# Reading a nanobody interface on DNA ligase

A phenylalanine on a loop of the target, DNA ligase, lies among framework and CDR side chains of the binder, a nanobody. All structures and binding effects described here are inferred by computation, not observed in experiments.

Target sequence: MLKEYKTKRDFKKTSEPAGSSRKRSSAQPMFVVQEHHSSHLHYDVRLEIDGVLASWAVPKGPPLDPADKRLAVKTEDHPMEYGTFEGEIPKGEYGGGTVSMWDKGTYENSKLKKDGILMSMKSAVKAGHIEIIFFGKKLKGKYAFIRTAFSGEKKNWLMIKMKIT

Starting nanobody: QVQLQESGGGLVQAGGSLRLSCAASGTNFDIIIMGWYRQAPGKERELVAGITVEDVTNYADSVKGRFTISRDNAKNTVYLQMNSLKPEDTAVYYCAVQTIRQGRTVTPKVYWGQGTQVTVSS

Co-folded model of the target and the binder:
């Protein structure tokens, strides 16, 4: 669940949480968007799914205008405790730079199967097609995450603000 | 429906250059990625290059440094500049476009061109 997250980090050298597999119960799943200032500014969008934060790096940040389709590069899952992390990751370590909070809140899954029954978030990620409603301070309303057809490693997605409000 | 108009193929000597173009037309869709695949005789169709609406590119290893993909948003057109061509690049090149259509949900779909022959002689 968090294997890739842990193998990329040396917890003796970073203040990032080591995390645990123990899940907190939540009626409304959380999301966070963290601003990462390294050699290149990017944003990390994280969605709570089955006790971890499914994560995408969004170099230009989440779209606030339906006309913008933003690249979202799927990254390793993060522990739930990362959802409140702000701080500095030392240079030389994976992901070195400063992390700060850009937005946070809850979201609602709106992805339906062909029969009209809600598709689980885990299945939506696997299918490469997520539809959700954000309840944040900056991110509000209906969004889609679409894995692109030309994604050889299945990491390149687009984050899209939907026109229907 | 989306229609794709491909052009620019042909016969060229090894070391030469060609430029492929593909224009997408139709109604009620947003293009999210455009690109090319190719298929040589007796081989599977393989990705050559793709470009997103934010100009993020992806190339097959076999063409990196020799091929350049670009796009013109105003014309819904994608270009493939093919330099330093090798006989191994001989194939039918297919334009491909991934679109979305928004209604109550987002409907993604991939469209394929008819293909254009590229032949590189030694």
């Amino acid at each position: 669940m968090l294997k890739e997250y842990k193998t990329k980090r040396d917890f003796k050298k970073t203040s990032e949480p080591a995390g645990s597999s123990r899940k907190r119960s939540s009626a409304q799943p959380m999301f966070v968007v963290q601003e990462h200032h390294s050699s290149h500014l990017h944003y990390d969008v994280r969605l709570e799914i089955d006790g971890v934060l499914a994560s995408w790096a969004v170099p230009k940040g989440p779209p606030l205008d339906p006309a913008d389709k933003r690249l979202a590069v799927k990254t390793e899952d993060h522990p739930m405790e990362y959802g409140t992390f702000e701080g500095e990751i030392p240079k030389g370590e994976y992901g070195g730079g400063t992390v700060s909070m850009w937005d946070k809140g809850t979201y609602e899954n709106s992805k339906l199967k062909k029969d009209g029954i809600l598709m689980s978030m885990k299945s939506a990620v696997k299918a490469g097609h997520i539809e959700i409603i954000f309840f944040g301070k900056k991110l509000k309303g209906k969004y889609a995450f679409i894995r692109t057809a030309f994604s050889g490693e299945k990491k390149n997605w687009l984050m899209i603000k939907m026109k229907i409000t | 429906q989306v229609q794709l108009q491909e052009s620019g193929g042909g016969l060229v000597q090894a070391g030469g250059s060609l430029r492929l173009s593909c224009a997408a037309s139709g109604t009620n869709f947003d293009i999210i990625i455009m690109g090319w695949y190719r298929q040589a005789p007796g081989k599977e169709r393989e990705l050559v290059a793709g470009i997103t609406v934010e100009d993020v590119t992806n190339y097959a290893d076999s063409v990196k440094g020799r091929f350049t993909i670009s796009r013109d948003n105003a014309k819904n057109t994608v270009y493939l500049q093919m330099n330093s061509l090798k006989p191994e690049d001989t194939a039918v090149y297919y334009c491909a476009v991934q679109t979305i259509r928004q209604g109550r949900t987002v409907t993604p779909k991939v469209y394929w061109g008819q293909g254009t022959q590229v032949t590189v002689s030694s």

Numbering is sequential along each chain and follows no antibody scheme. That phenylalanine, target F150, initially meets binder I33, Y37, L47 and A96. The binder's CDR2 reaches target K69, R70 and L71, while CDR3 crosses a nonpolar patch that includes target A144, I146 and M162. Each mutant is made from, and compared with, the incumbent, the best nanobody so far.

## CDR2, CDR3 and the phenylalanine pocket

What does N58I do in CDR2? It is expected to help, and this mutant becomes the incumbent. Binder position 58 trades a hydrogen bond to the backbone of target F150 for packing against target N156, while binder Y37 gains a bond to the backbone of target A149. These gains plausibly outweigh the loss.

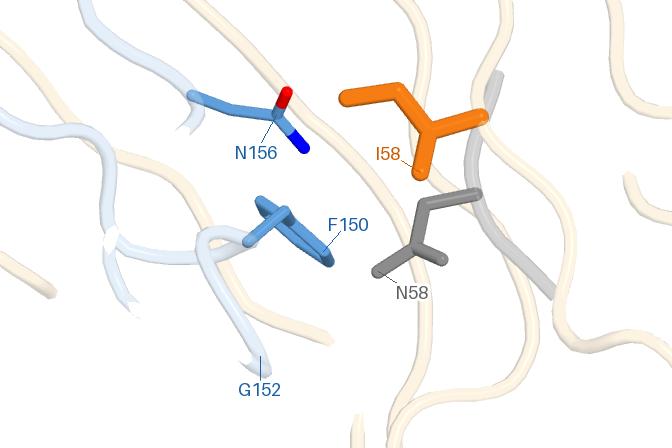
N58I is shown with the old side chain in gray, the new one in orange, and target F150, G152 and N156 in blue. Dashes in these pictures mark polar contacts in a single prediction; the discussion ignores those that don't recur across predictions.

How does R104L fare in CDR3? Predicted binding is about the same, so the incumbent stays. Both residues hydrogen-bond to target K142 through their own backbone, which needs no particular side chain.

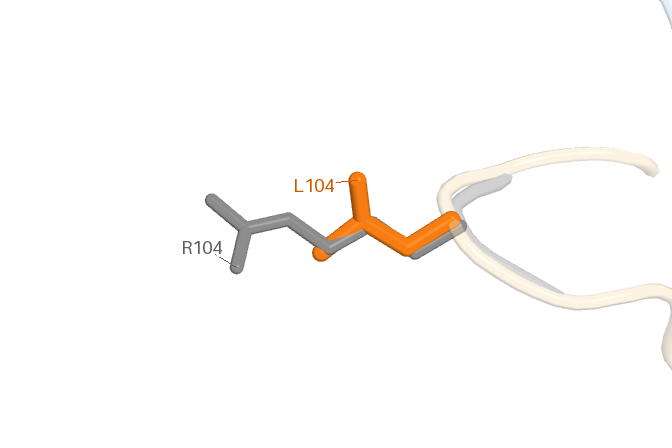
R104L is shown with no target residue near enough to draw.

What follows from T52S+Q98N, in CDR2 and CDR3? The pair is expected to hurt greatly and is dropped. Binder T52 only grazes target L158, but Q98 lies against target T148 and A149 and bonds to the backbone of target R147 and A149. Neither replacement holds a steady contact. Asparagine may be too short to reach, though neither change is tested alone.

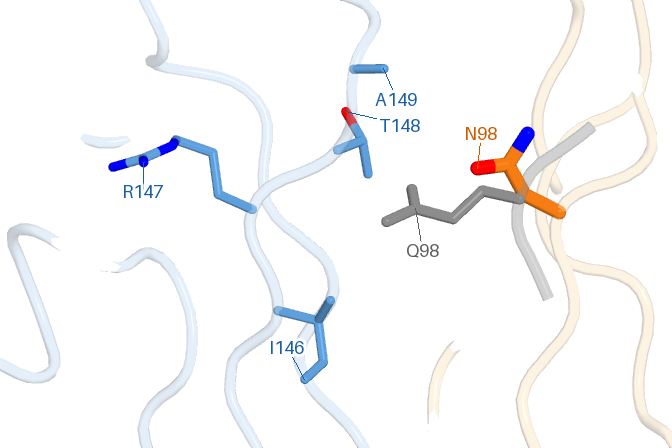
Q98N is shown beside target I146, R147, T148 and A149.

Does T105S matter in CDR3? Little effect is expected, and threonine stays. It rests against target E131, whereas serine only brushes target E131 and M162, suggesting that the methyl group contributes little.

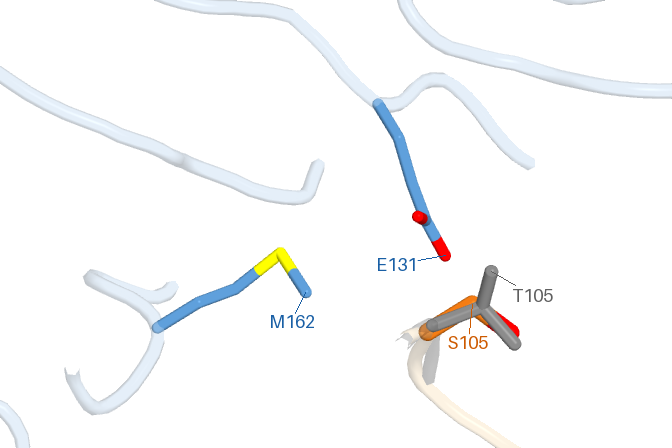
T105S is shown with target E131 and M162.

What happens with G35R+G50D, in CDR1 and CDR2? This mutant is expected to hurt binding severely and is set aside. Both glycines lightly touch target F150. The new arginine contacts that ring and the aspartate finds no steady partner, while binder Y37 and L47 lose their hold on it. Charged side chains probably disrupt this nonpolar pocket.

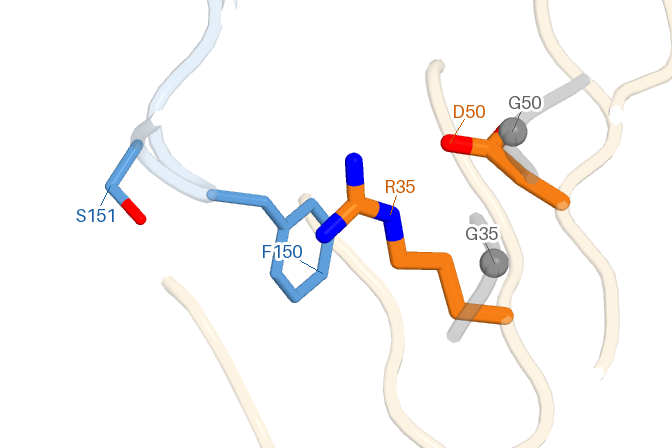
G35R+G50D is shown with target F150 and S151.

## The basic patch and the CDR3 surface

How does E54D affect CDR2? The prediction is neutral, leaving the incumbent in place. Aspartate keeps the salt bridge to target R70 and adds one to target K60, but still sits near the like charge of target D68. Either acid seems to suit this mostly basic patch.

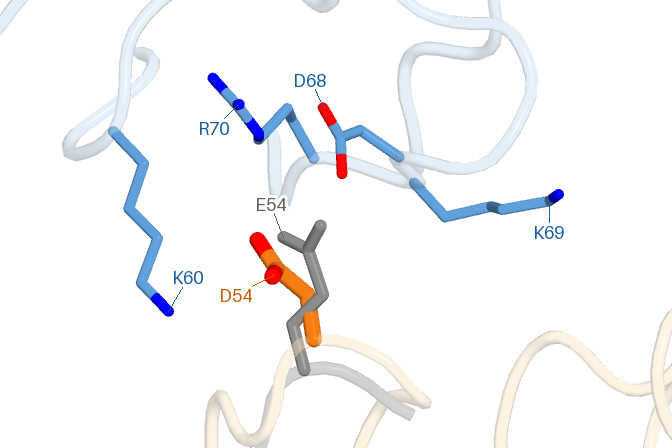
E54D is shown among target K60, D68, K69 and R70.

What comes of R104P in CDR3? It is expected neither to help nor to hurt, and is not kept. The backbone bond to target K142 survives. Proline has no amide hydrogen, so the bond presumably uses its carbonyl oxygen.

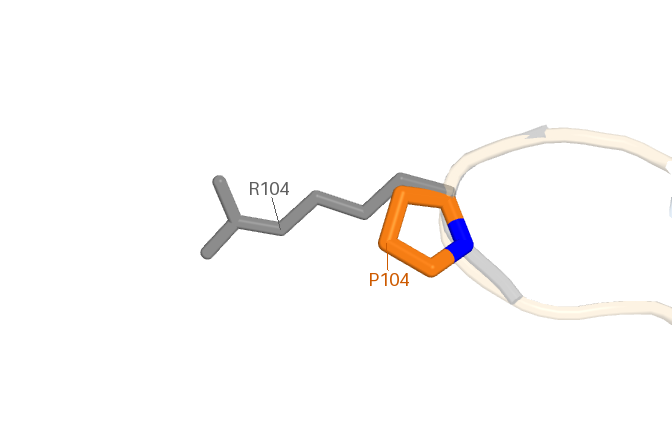
R104P appears without target residues, as none lies close enough.

And V106L, also in CDR3? This change is expected to help, and it joins N58I in the incumbent. Leucine preserves valine's backbone bond to target E131 and its contacts with target A144, I146 and M162, and also reaches target I160. The longer side chain likely fills this hydrophobic patch more fully.

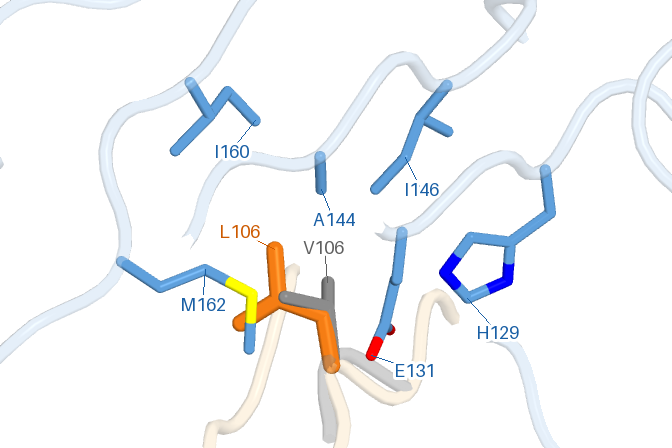
V106L is shown with target H129, E131, A144, I146, I160 and M162.

Where does G50K+E54D in CDR2 lead? Expected to hurt greatly, the pair is discarded. Lysine replaces glycine's light touch on target F150 with a hydrogen bond to target T148, and binder L47 loses the ring. Binder position 54 keeps its salt bridge to target R70. Since E54D alone is neutral in the earlier incumbent, lysine is the likelier cause.

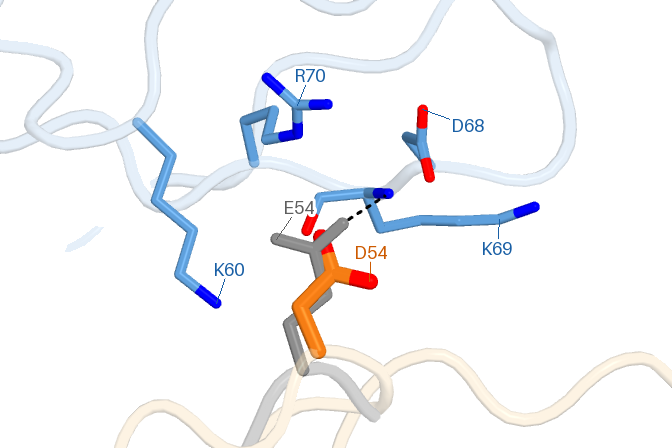
E54D is shown near target K60, D68, K69 and R70.

What is the effect of T52L in CDR2? Modelled binding holds level, so threonine remains. Leucine meets target N156 instead of grazing target L158. Binder I33 and V53 gain contact with target L158 as binder I32 loses it, so gains and losses may cancel.

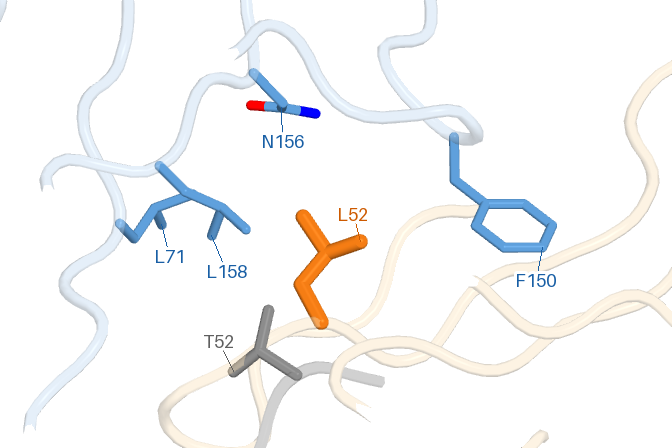
T52L is shown with target L71, F150, N156 and L158.

How does R104K in CDR3 compare? No real difference is predicted, and the incumbent stands. Lysine retains both the positive charge and the backbone bond to target K142.

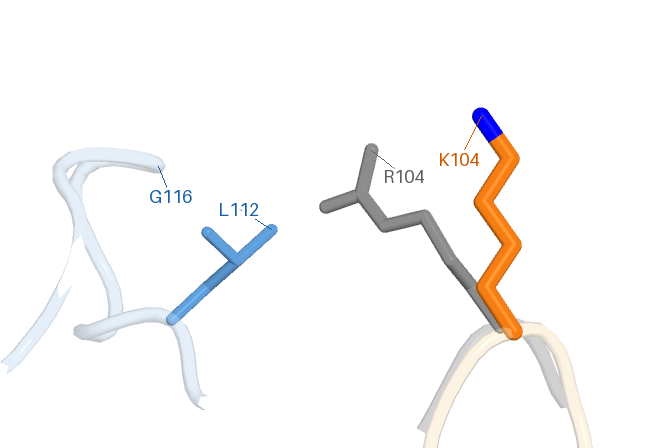
R104K is shown with target L112 and G116.

What does E54W+P108Y do across CDR2 and CDR3? It is expected to hurt badly and goes no further. Tryptophan lies against target R70, L71 and L158 but cannot form glutamate's salt bridge. Tyrosine exchanges proline's contact with target H129 for one with target I146, and bonds to the backbone of target A149. The nanobody shifts, and its Y37 and L47 leave target F150. Either change could be responsible.

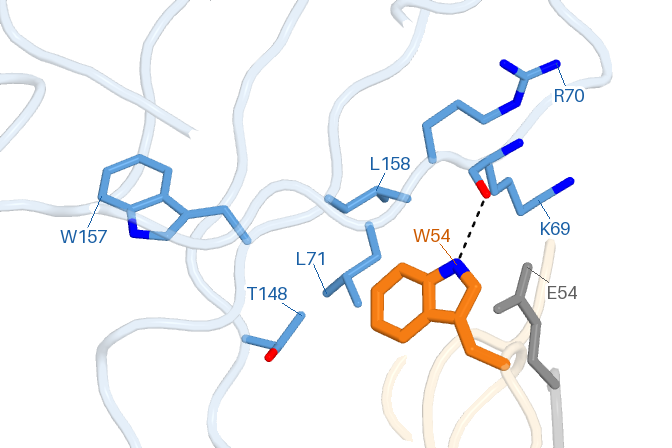
E54W is shown near target K69, R70, L71 and L158, with the old binder overlaid on the new pose.

## CDR1 and the surrounding loops

How does CDR1 respond to M34F+G35M? The expected effect is negligible, and neither change is kept. Binder position 34 still only skims target F150, while the new methionine at 35 presses against target A149 and F150. Binder Y37 and A96 lose the ring, so new packing may simply replace old.

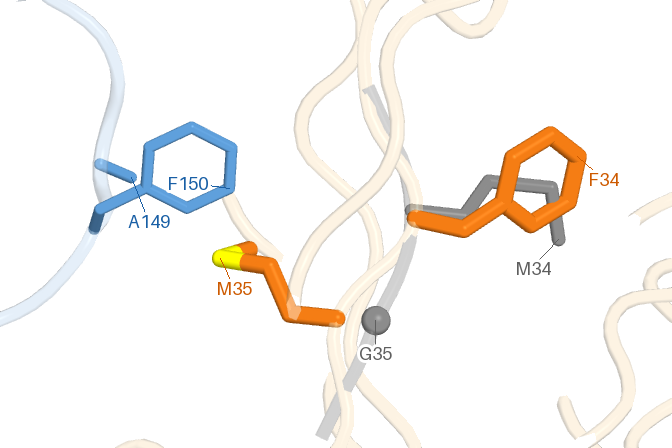
M34F+G35M is shown beside target A149 and F150.

What about Q102R in CDR3? Predicted binding is essentially unchanged, so glutamine stays. It lies along target M162 and K163 and bonds to the latter's backbone. Arginine instead bonds to the backbone of target P66, near the like charge of target K69. This position apparently accepts either arrangement.

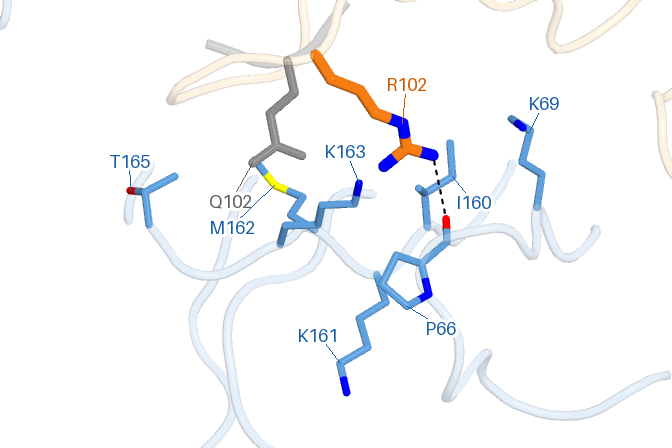
Q102R is shown with nearby target residues, including P66, K69, M162 and K163.

What does M34V do in CDR1? It is expected to hurt, and methionine is retained. Both residues make only glancing contact with target F150, so the contacts do not explain the result.

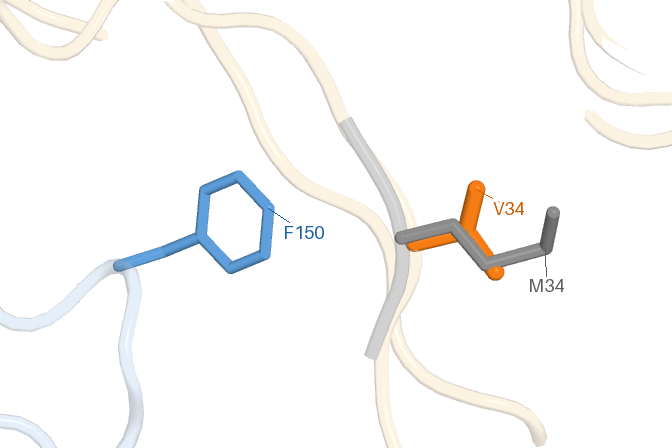
M34V is shown with target F150.

How does E54L+R104H fare, in CDR2 and CDR3? The pair is expected to hurt greatly and is rejected. Leucine touches target R70 and L71 but forfeits the salt bridge. Histidine keeps the backbone bond to target K142 and adds a bond to target T165. Given the tolerance of binder position 104 in other mutants, losing the acid is the more probable cause.

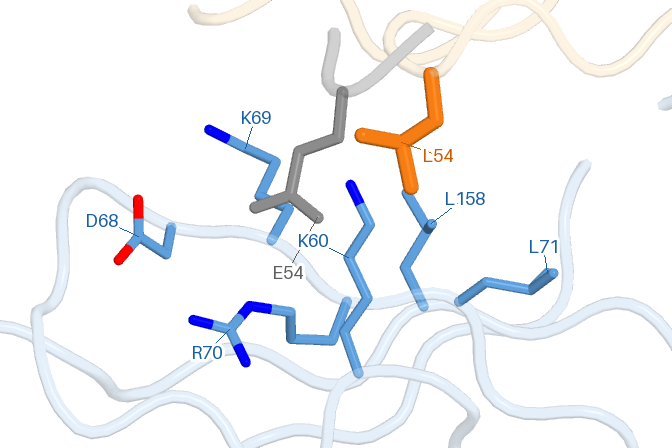
E54L is shown among target K60, D68, K69, R70, L71 and L158.

What results from I33A+I58N, in CDR1 and CDR2? Together they are expected to help, giving a new incumbent that keeps V106L and restores the original N58. Alanine still touches target F150 but gives up target T148, which binder T52 now meets. Asparagine contacts target S151 in place of target N156. A smaller residue at 33 may let the target loop settle differently, but neither change is isolated in this background.

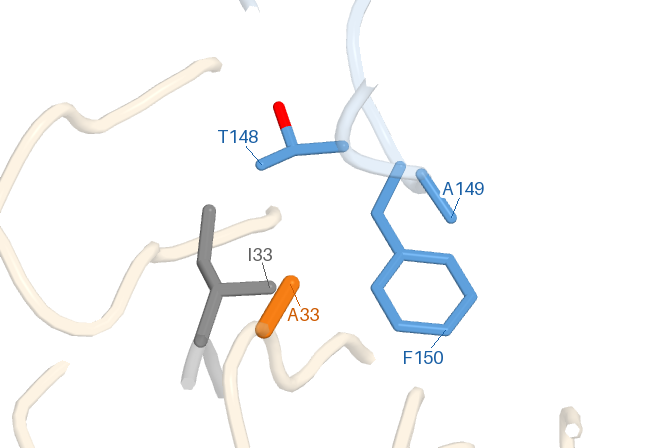
I33A is shown with target T148, A149 and F150.

What does G35R do by itself in CDR1? It is expected to hurt severely, so glycine stays. Where glycine merely brushes target F150, arginine lies against the ring and bonds to the backbone of target T148, yet binder A33 and L47 lose the ring. Because methionine is tolerated here alongside M34F, arginine's charge or shape seems more to blame than added bulk alone.

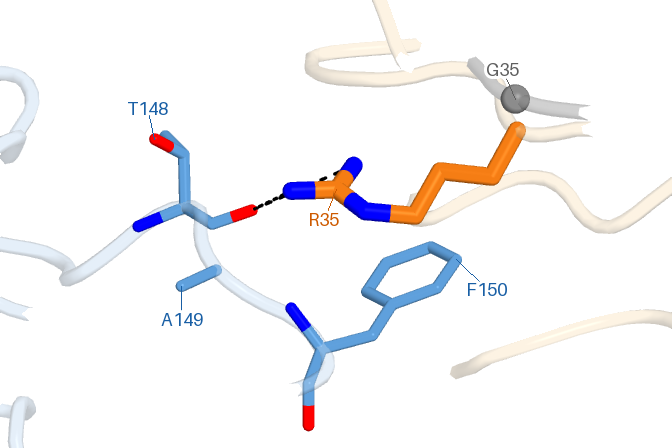
G35R is shown with target T148, A149 and F150.

## The whole interface

The best design overall carries I33A+V106L, and its predicted binding is far better than that of the starting nanobody, with a confidently modelled interface.

Final nanobody: QVQLQESGGGLVQAGGSLRLSCAASGTNFDIIAMGWYRQAPGKERELVAGITVEDVTNYADSVKGRFTISRDNAKNTVYLQMNSLKPEDTAVYYCAVQTIRQGRTLTPKVYWGQGTQVTVSS

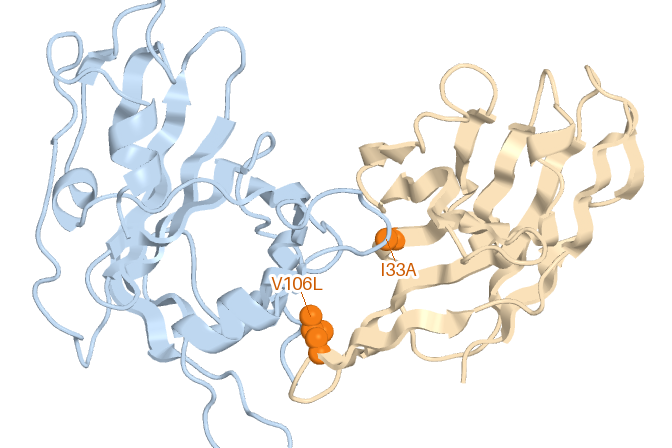
The whole complex shows the target in pale blue and the binder in pale orange, with the side chains changed by I33A+V106L as orange spheres.

The predictions favor an uncharged pocket around target F150, lined by binder A33, Y37, L47, A96 and V110, with Q98 long enough to hydrogen-bond to the neighboring target backbone. Alanine at binder position 33 is favored together with asparagine at 58, although isoleucine at 58 is preferred in the starting background.

Elsewhere, they favor leucine at binder position 106 for the hydrophobic patch around target A144, I146 and M162, and an acid at 54 facing target K60 and R70. Binder position 104 works through its backbone and accepts varied side chains, while 52, 102 and 105 tolerate the single changes tried.

In the binder, they disfavor arginine at 35 and valine at 34. Paired changes also argue, less directly, against charge at 50, a shorter side chain at 98 and hydrophobic replacements at 54. A new contact is not enough by itself: every mutant that separates binder L47 from target F150 is expected to hurt greatly, whatever else it gains.